User: The target is a Kae1-associated serine/threonine protein kinase from Nitrososphaeria, possibly just one domain of it, and the binder is a nanobody.

Target sequence: MYSLNWQRDIEIIKLNGIKVIVKKDKATKEINEYLLIFLYSLISLFLLHPSSPLKLGKFIMINEGEENRKKLNKMGIPTPQLYKINKNTIVEEYIEGGNLYKYLKNSEDLEIVFKVGVITGRLHNAGFCFIDNKAQNYLIKRSDIIRTDLGLIQKRNSTYTKSLDIGLFLSSLIDLDRRKYSKIERTFLEGYKLESKDKLPYLSIIIRNISSIGLTSNHYNLFMNLLNKMDCD

Starting nanobody: EVQLVESGGGLVQPGGSLTLSCAASGFTSSNYYMAWYRQAPGKKRELVAFINPGGDTFYMDSVKGRFTISRDNAKNSVYLQMNSLRAEDTAVYYCAANKDVGLPPSWGQGTLVTVSS

Here is the predicted structure of the unmutated complex.
């Protein structure tokens, strides 16, 4: 199942016997983009690595476009097939295997984690960063990975933006079992280091830790969600 | 057409050694990510060792320090040196190749390794 997206409403529909994903912009999309740019810039200042604002708005749909998907596939980063794209709507391939977070919650497939590390290193070597590089943005297709939600990709690979990609990925998995998370972290970093020619950016660990403080608050929200689920179930 | 042919499997006692070979044809293996996978009966196929085009290697914890992946560009071949073999290493071993790690690999036919007293 695809994760909740605060920028878009997601619908699975059947066209000509084939499931597709329809993503439509939320009414709050522009406000959410300004908040993201503000947060991105604020964090960069607190870490003493100031960064230019993210290029969003019209660039989000350009990044989601066919040309960028072809570029990513040539770099060995598989993406869902794009069927239709316009100003506020994306229609793309449905991937039945669900997201990487759910997959790793129920398995110890460290090979996939290693592959994400290699892919991240290749992207950084090519001068790009995902920015939004959480496990939920990777979908599972026949034990392989597919990268989705391409809108925030930036042509930059500073210490800060590389550290966002690494730190946010690790942070998105930190609430898994402690022993499993430990293996995931090591395996991801080994894949990254194997492919990347540069040393691991030290800010990546700081960003993971800052995001873990946010996950501590998120654990409160998860606890409240569990309580609500118990009332309904 | 990418073709991979494994050889070198067999029966060996615990603590013994084997060398697996993977002859590649239809492509230049030095430009590819090459890997060894294994599949024990009733289990999922798992990655064992990996080598990128630059020659950097990665090993799963279960085999680290005991297995070595290597490449011979002159013979367009990839090897897996397996030392200090254990019963848990019993599996069919597969050579795999892909140009890009995110894409599905091409597979060889597999070679059986049995570690038994």
């Amino acid at each position: 199942m695809y994760s909740l997206n605060w920028q878009r409403d997601i619908e699975i529909i059947k066209l000509n016997g084939i499931k597709v994903i329809v993503k439509k912009d939320k009414a709050t999309k522009e406000i959410n983009e300004y908040l993201l740019i503000f947060l991105y810039s604020l964090i960069s200042l607190f870490l003493l690595h100031p960064s230019s604002p993210l290029k969003l708005g019209k660039f989000i749909m350009i990044n989601e476009g066919e040309e960028n998907r072809k570029k990513l596939n040539k770099m060995g980063i598989p993406t869902p097939q794009l069927y239709k794209i316009n100003k506020n709507t994306i229609v793309e391939e449905y991937i039945e295997g669900g997201n990487l977070y759910k997959y790793l919650k129920n398995s110890e497939d460290l090979e996939i984690v290693f592959k994400v590390g290699v892919i991240t290193g290749r992207l950084h070597n090519a001068g790009f960063c995902f920015i939004d590089n959480k496990a939920q943005n990777y979908l599972i297709k026949r034990s392989d990975i597919i990268r989705t939600d391409l809108g925030l990709i930036q042509k930059r690979n500073s210490t800060y933006t590389k550290s966002l990609d690494i730190g946010l990925f690790l942070s998105s998995l930190i609430d898994l079992d402690r022993r499993k998370y430990s293996k995931i972290e090591r395996t991801f970093l080994e894949g990254y280091k194997l492919e990347s020619k540069d040393k691991l950016p030290y800010l990546s660990i700081i960003i993971r830790n800052i995001s873990s403080i946010g996950l501590t608050s998120n654990h409160y929200n998860l606890f409240m969600n569990l309580l609500n689920k118990m009332d309904c179930d | 057409e990418v073709q991979l042919v494994e050889s070198g499997g067999g029966l060996v006692q615990p603590g013994g050694s084997l060398t697996l070979s993977c002859a590649a044809s239809g492509f230049t293996s030095s430009n590819y990510y090459m890997a060894w996978y294994r599949q024990a009966p009733g289990k999922k196929r798992e990655l064992v060792a990996f080598i990128n085009p630059g020659g950097d290697t990665f090993y799963m914890d279960s085999v680290k320090g005991r297995f070595t992946i290597s490449r011979d560009n002159a013979k367009n071949s990839v090897y897996l040196q397996m030392n200090s073999l254990r019963a848990e290493d019993t599996a069919v071993y597969y050579c795999a190749a892909n140009k890009d790690v995110g894409l599905p690999p091409s597979w060889g036919q597999g070679t059986l390794v049995t570690v038994s007293s």

Where does the nanobody sit?

Expert: It covers a mostly helical surface, where the target's hydrophobic Phe114, Val118 and Leu194 lie among charged residues such as Glu111, Arg122, Glu190 and Glu195. A loop around Gly76 and a strand carrying Asp144 and Ile145 complete the site. Every structure and outcome here is computed, and none is measured. Numbering runs sequentially along each chain, without an antibody scheme.

User: With the starting design as the current lead, what does N52Q do?

Expert: N52Q gives a much poorer predicted binder. Asn52, in CDR2, rests against the target's Leu194 and hydrogen-bonds to its backbone. Glutamine keeps the amide but adds a methylene, which may push it past its partner. The mutant has no reliable pose, so that is an inference.

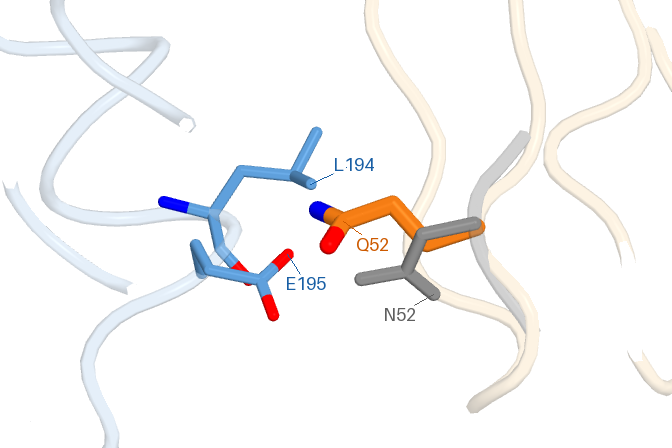
N52Q overlaid on the lead's pose near target Leu194 and Glu195, with the old side chain gray, the new one orange and target residues blue. Only one of the repeated predictions is pictured each time, with dashes for its possible hydrogen bonds; the discussion ignores those that don't recur across predictions.

User: What about P104R, in CDR3?

Expert: Predicted affinity is far lower with P104R. Pro104 only grazes the target's Asp144, and the mutant cannot be placed with confidence, so the contacts do not explain the drop.

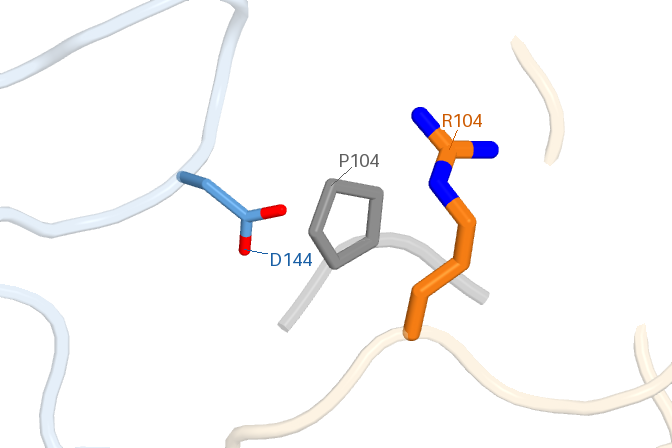
P104R beside target Asp144.

User: How does Y33W fare?

Expert: Y33W is a much poorer predicted binder. Tyr33, in CDR1, hydrogen-bonds to the target's Arg122 and Glu195. Tryptophan is bulkier and lacks the hydroxyl, which can both donate and accept a hydrogen bond. That may be why no dependable pose emerges.

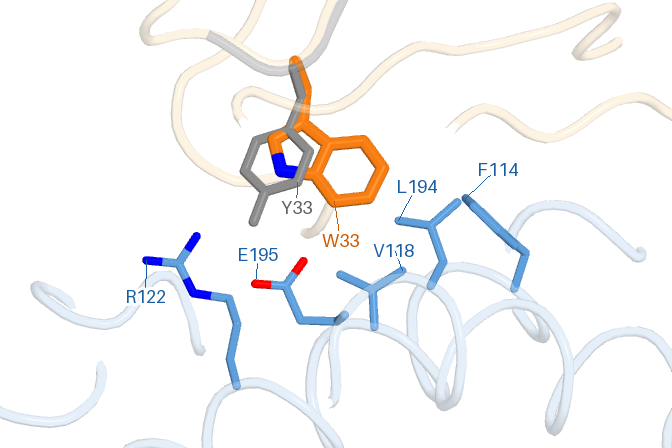
Y33W overlaid on the lead's pose, with target Phe114, Val118, Arg122, Leu194 and Glu195.

User: And P104Y?

Expert: P104Y makes predicted affinity far lower and leaves the binding mode uncertain. Proline has little contact to lose here. Its ring might help shape CDR3 in this design, a job tyrosine could not do.

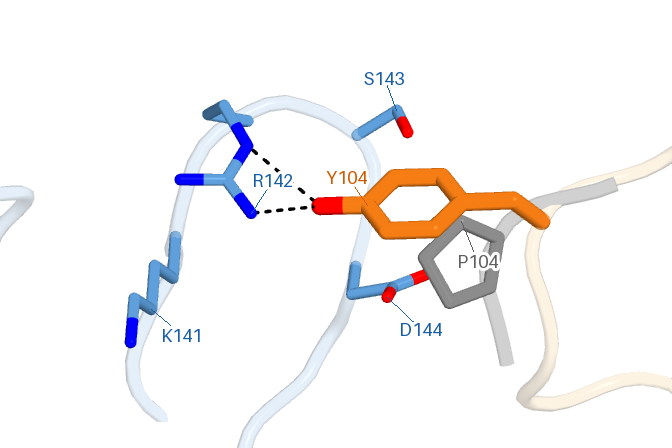
P104Y near target Lys141, Arg142, Ser143 and Asp144.

User: What happens with Y33E?

Expert: The Y33E mutant is a much poorer predicted binder, with no trustworthy pose. Glutamate could in principle pair with the target's Arg122, but it is shorter than tyrosine and would bring negative charge toward Glu195. It probably cannot reproduce the hydroxyl's bonds.

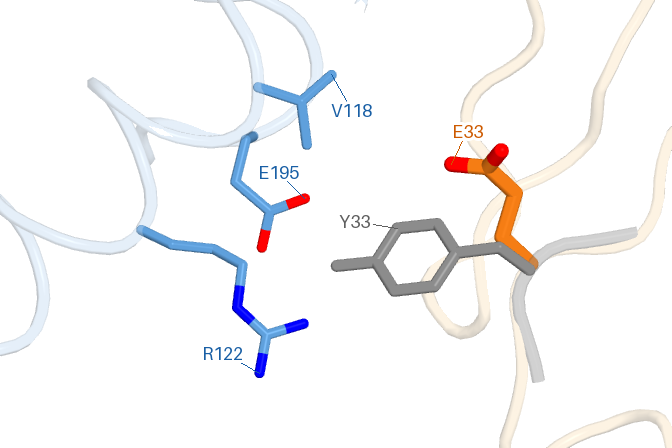
Y33E overlaid on the lead's pose, with target Val118, Arg122 and Glu195.

User: What does D56Y do?

Expert: With D56Y, predicted affinity is far lower. Asp56, in CDR2, lies against the target's Leu194. An aromatic ring might seem a natural partner for leucine, yet the mutant has no convincing placement. Added bulk or a disturbed CDR2 turn could be responsible.

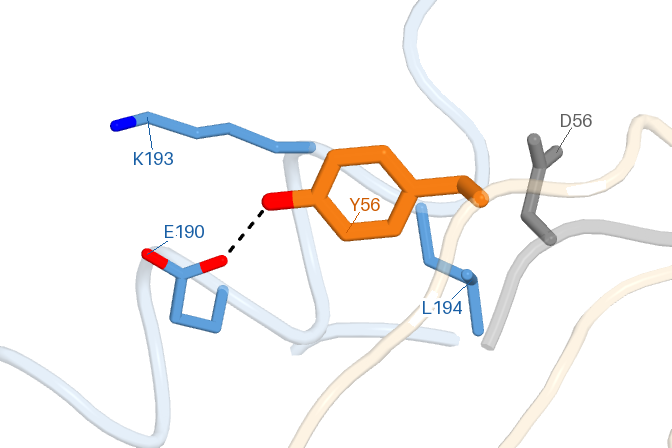
D56Y near target Glu190, Lys193 and Leu194.

User: And F58E, in the framework?

Expert: F58E yields a much poorer predicted binder. Phe58 lies against the target's Phe114 and Glu190. The mutant's pose is unresolved, but glutamate would presumably give up the aromatic packing and put one acid beside another.

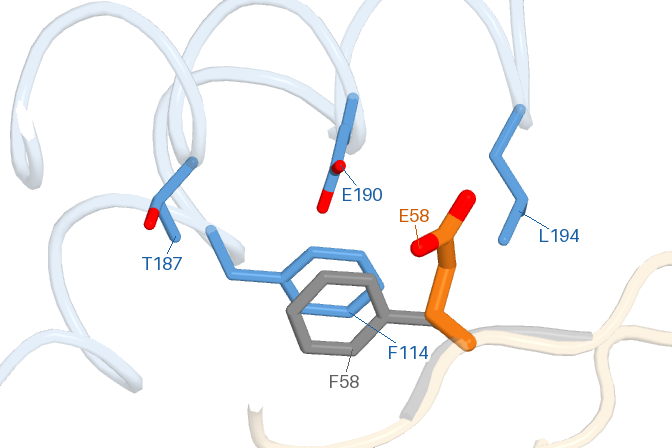
F58E overlaid on the lead's pose, with target Phe114, Thr187, Glu190 and Leu194.

User: How does F58I compare with the current lead?

Expert: Predicted affinity is far lower for F58I too, again without a reliable pose. Isoleucine is hydrophobic, but its short, branched shape probably cannot cover the target's Phe114 and Glu190 as a flat ring does.

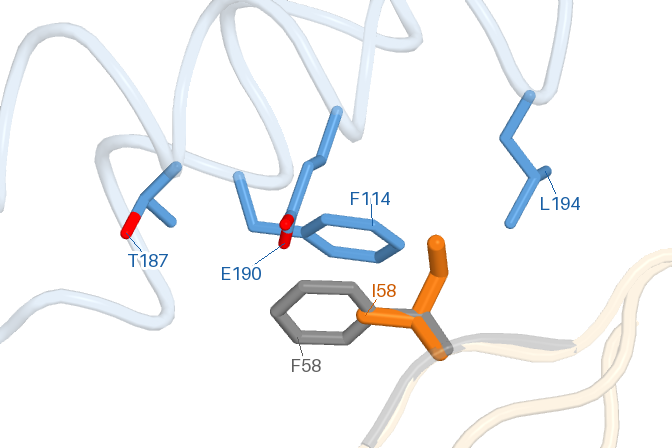
F58I overlaid on the lead's pose, with target Phe114, Thr187, Glu190 and Leu194.

User: And F58L?

Expert: F58L is also a much poorer predicted binder that cannot be placed securely. Leucine branches farther from the backbone than isoleucine, yet it is no substitute either. Together, these mutants suggest that the patch around target Phe114 needs the ring's size and shape as well as its hydrophobicity.

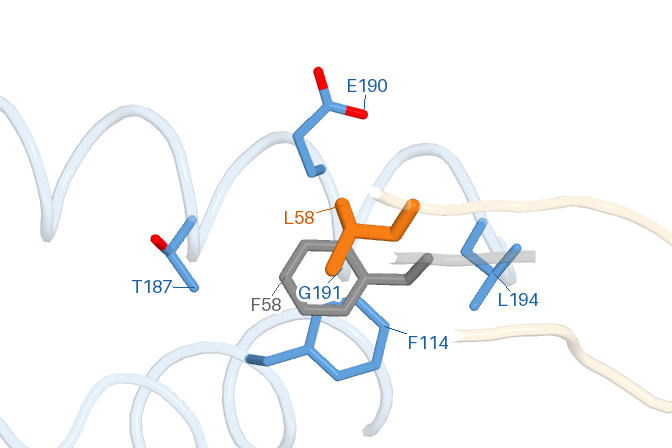
F58L among target Phe114, Thr187, Glu190, Gly191 and Leu194.

User: What does the charge reversal K99E do?

Expert: K99E has lower predicted affinity, though the drop is less severe. Lys99, in CDR3, just brushes the target's Arg122, so an acid might look complementary. No dependable pose supports such a pairing, and the contacts leave the loss unexplained.

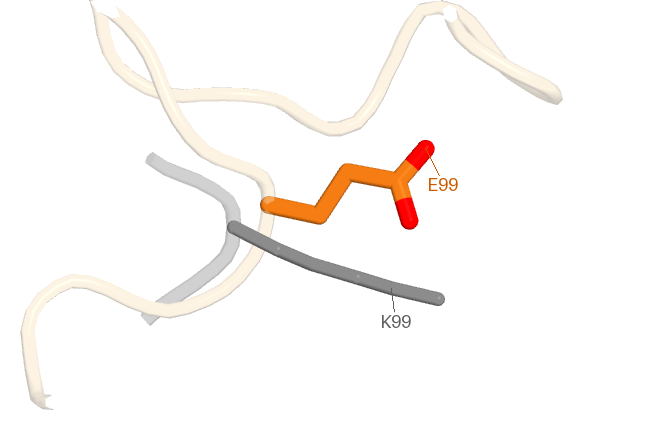
K99E overlaid on the lead's pose, with no target residue close enough to draw.

User: What about D100N?

Expert: D100N is a far better predicted binder and replaces the starting design as the current lead. Asp100, in CDR3, touches the target's Gly76 and forms a salt bridge with Arg122. Asn100 keeps the Gly76 contact and hydrogen-bonds to Arg122 instead. It also meets the target's Met75 and bonds to the backbone of Lys74. Unlike a carboxylate, an amide can donate hydrogen bonds, which may suit this loop's backbone better.

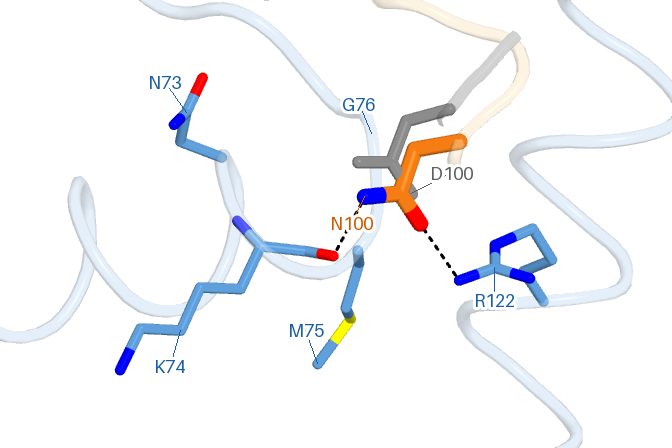
D100N with target Asn73, Lys74, Met75, Gly76 and Arg122.

User: What does P104R do on top of D100N?

Expert: Here P104R gives higher predicted affinity, so D100N+P104R becomes the current lead. Pro104 has no steady target contact, whereas Arg104 forms a salt bridge and a backbone hydrogen bond with the target's Asp144. Elsewhere, binder Tyr37 gains a hydrogen bond to target Lys115, binder Asn52 gains one to Glu195, and Asn100 settles against target Pro78.

The same mutation is strongly unfavorable in the starting design. Perhaps Asn100 seats CDR3 well enough for the arginine to find its partner.

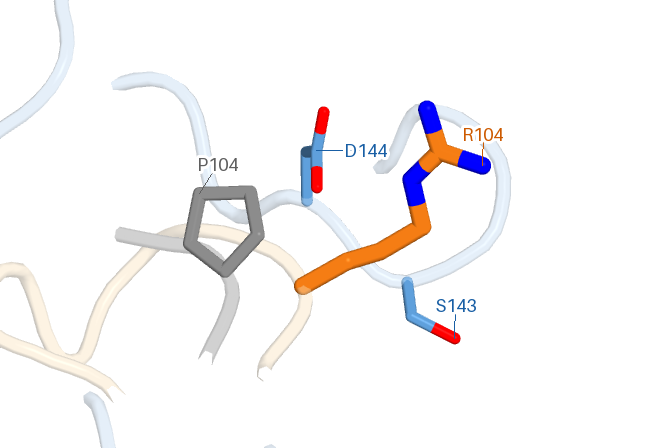
P104R beside target Ser143 and Asp144.

User: How does G102A fare?

Expert: G102A makes a better predicted binder, and the current lead is now D100N+G102A+P104R. Gly102, in CDR3, forms a backbone-to-backbone hydrogen bond with the target's Ile145. Alanine preserves it and adds contact with target Pro78, plausibly filling a small space with its methyl group. The recently gained contacts of binder Tyr37, Asn52 and Asn100 disappear, so the improvement does not rest on them.

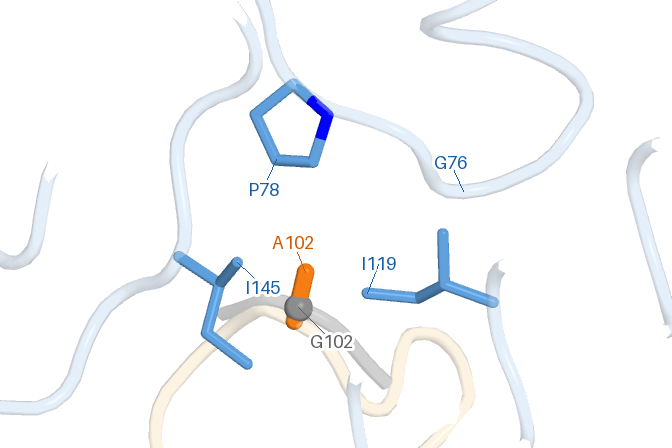
G102A with target Gly76, Pro78, Ile119 and Ile145.

User: And N100S?

Expert: N100S leaves predicted affinity about the same, and the current lead keeps asparagine. In this background Asn100 simply rests on the target's Gly76. Serine does likewise and adds a hydrogen bond to that residue's backbone. Binder Asn52 regains its bond to target Glu195, while binder Met60 loses touch with target Leu110. Since either residue serves, the advantage over aspartate may come from a small polar side chain without the charge.

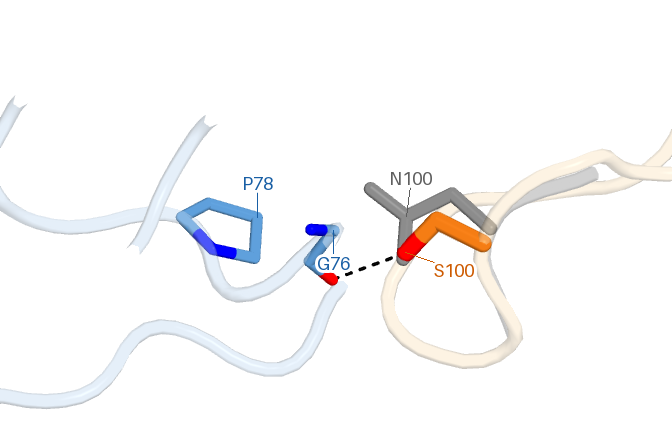
N100S near target Gly76 and Pro78.

User: What does Y33A do?

Expert: Predicted affinity is far lower with Y33A. In the current lead, Tyr33 lies against the target's Val118 and Glu195 and hydrogen-bonds to Arg122 and Glu195. Alanine has neither ring nor hydroxyl, and no reliable pose remains. The CDR3 changes apparently cannot make up for that loss.

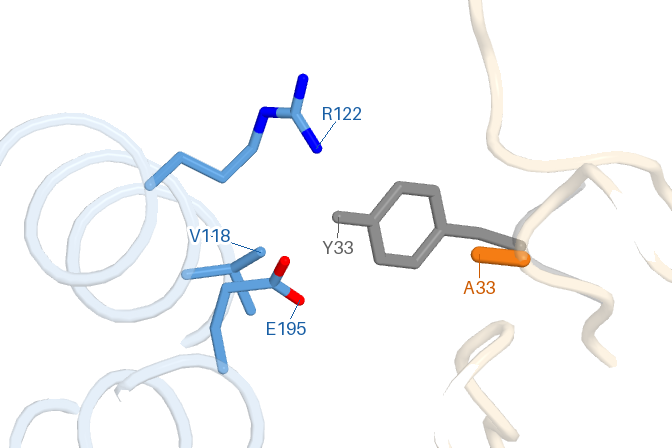
Y33A overlaid on the lead's pose, with target Val118, Arg122 and Glu195.

User: What about the reversion R104P?

Expert: R104P is a poorer predicted binder, so arginine stays. Proline still touches the target's Asp144 but loses the salt bridge and backbone hydrogen bond, consistent with its lack of both a charge and a backbone NH. Arg104 thus seems to contribute with Ala102 present too.

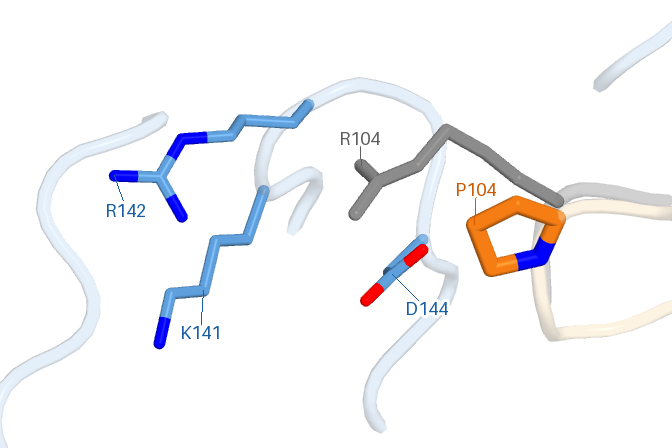
R104P near target Lys141, Arg142 and Asp144.

User: Which design is best overall?

Expert: D100N+G102A+P104R, a far better predicted binder than the start, with a confidently modelled interface.

Its sequence: EVQLVESGGGLVQPGGSLTLSCAASGFTSSNYYMAWYRQAPGKKRELVAFINPGGDTFYMDSVKGRFTISRDNAKNSVYLQMNSLRAEDTAVYYCAANKNVALRPSWGQGTLVTVSS

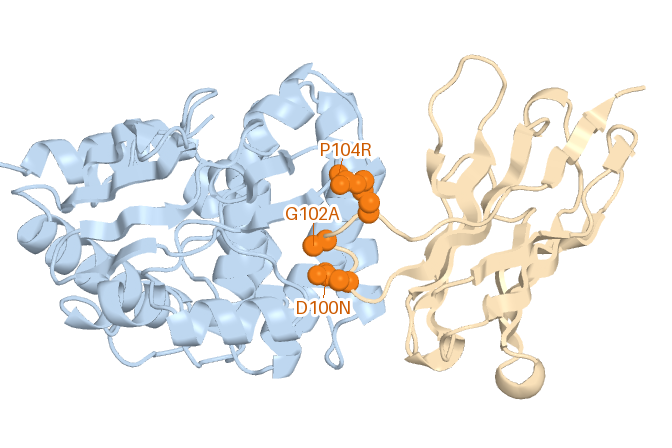
The whole final complex, with the target pale blue, the binder pale orange and the side chains changed by D100N+G102A+P104R as orange spheres.

User: What does this target want from a binder?

Expert: On the helices, the predictions favor tyrosine at binder position 33, bonding to target Arg122 and Glu195, and phenylalanine at 58, against Phe114. They also favor keeping the compact Asn52 and Asp56 beside target Leu194. Binder Tyr37 and Leu47 meet target Glu111, binder Phe50 meets Phe114 and Leu194, and binder Asp61 and Lys64 pair with Arg186 and Glu190, though no mutant tests these positions.

In CDR3, they favor a small, neutral polar residue at 100 by target Gly76, alanine at 102 against Pro78, and arginine at 104 facing Asp144. That arginine helps only in the designs carrying Asn100, so its value depends on the rest of the loop.

They argue against replacing the rings at 33 and 58, even with the hydrophobic alternatives tried, and against glutamine at 52, tyrosine at 56 or 104, and an acid at 99 or 100.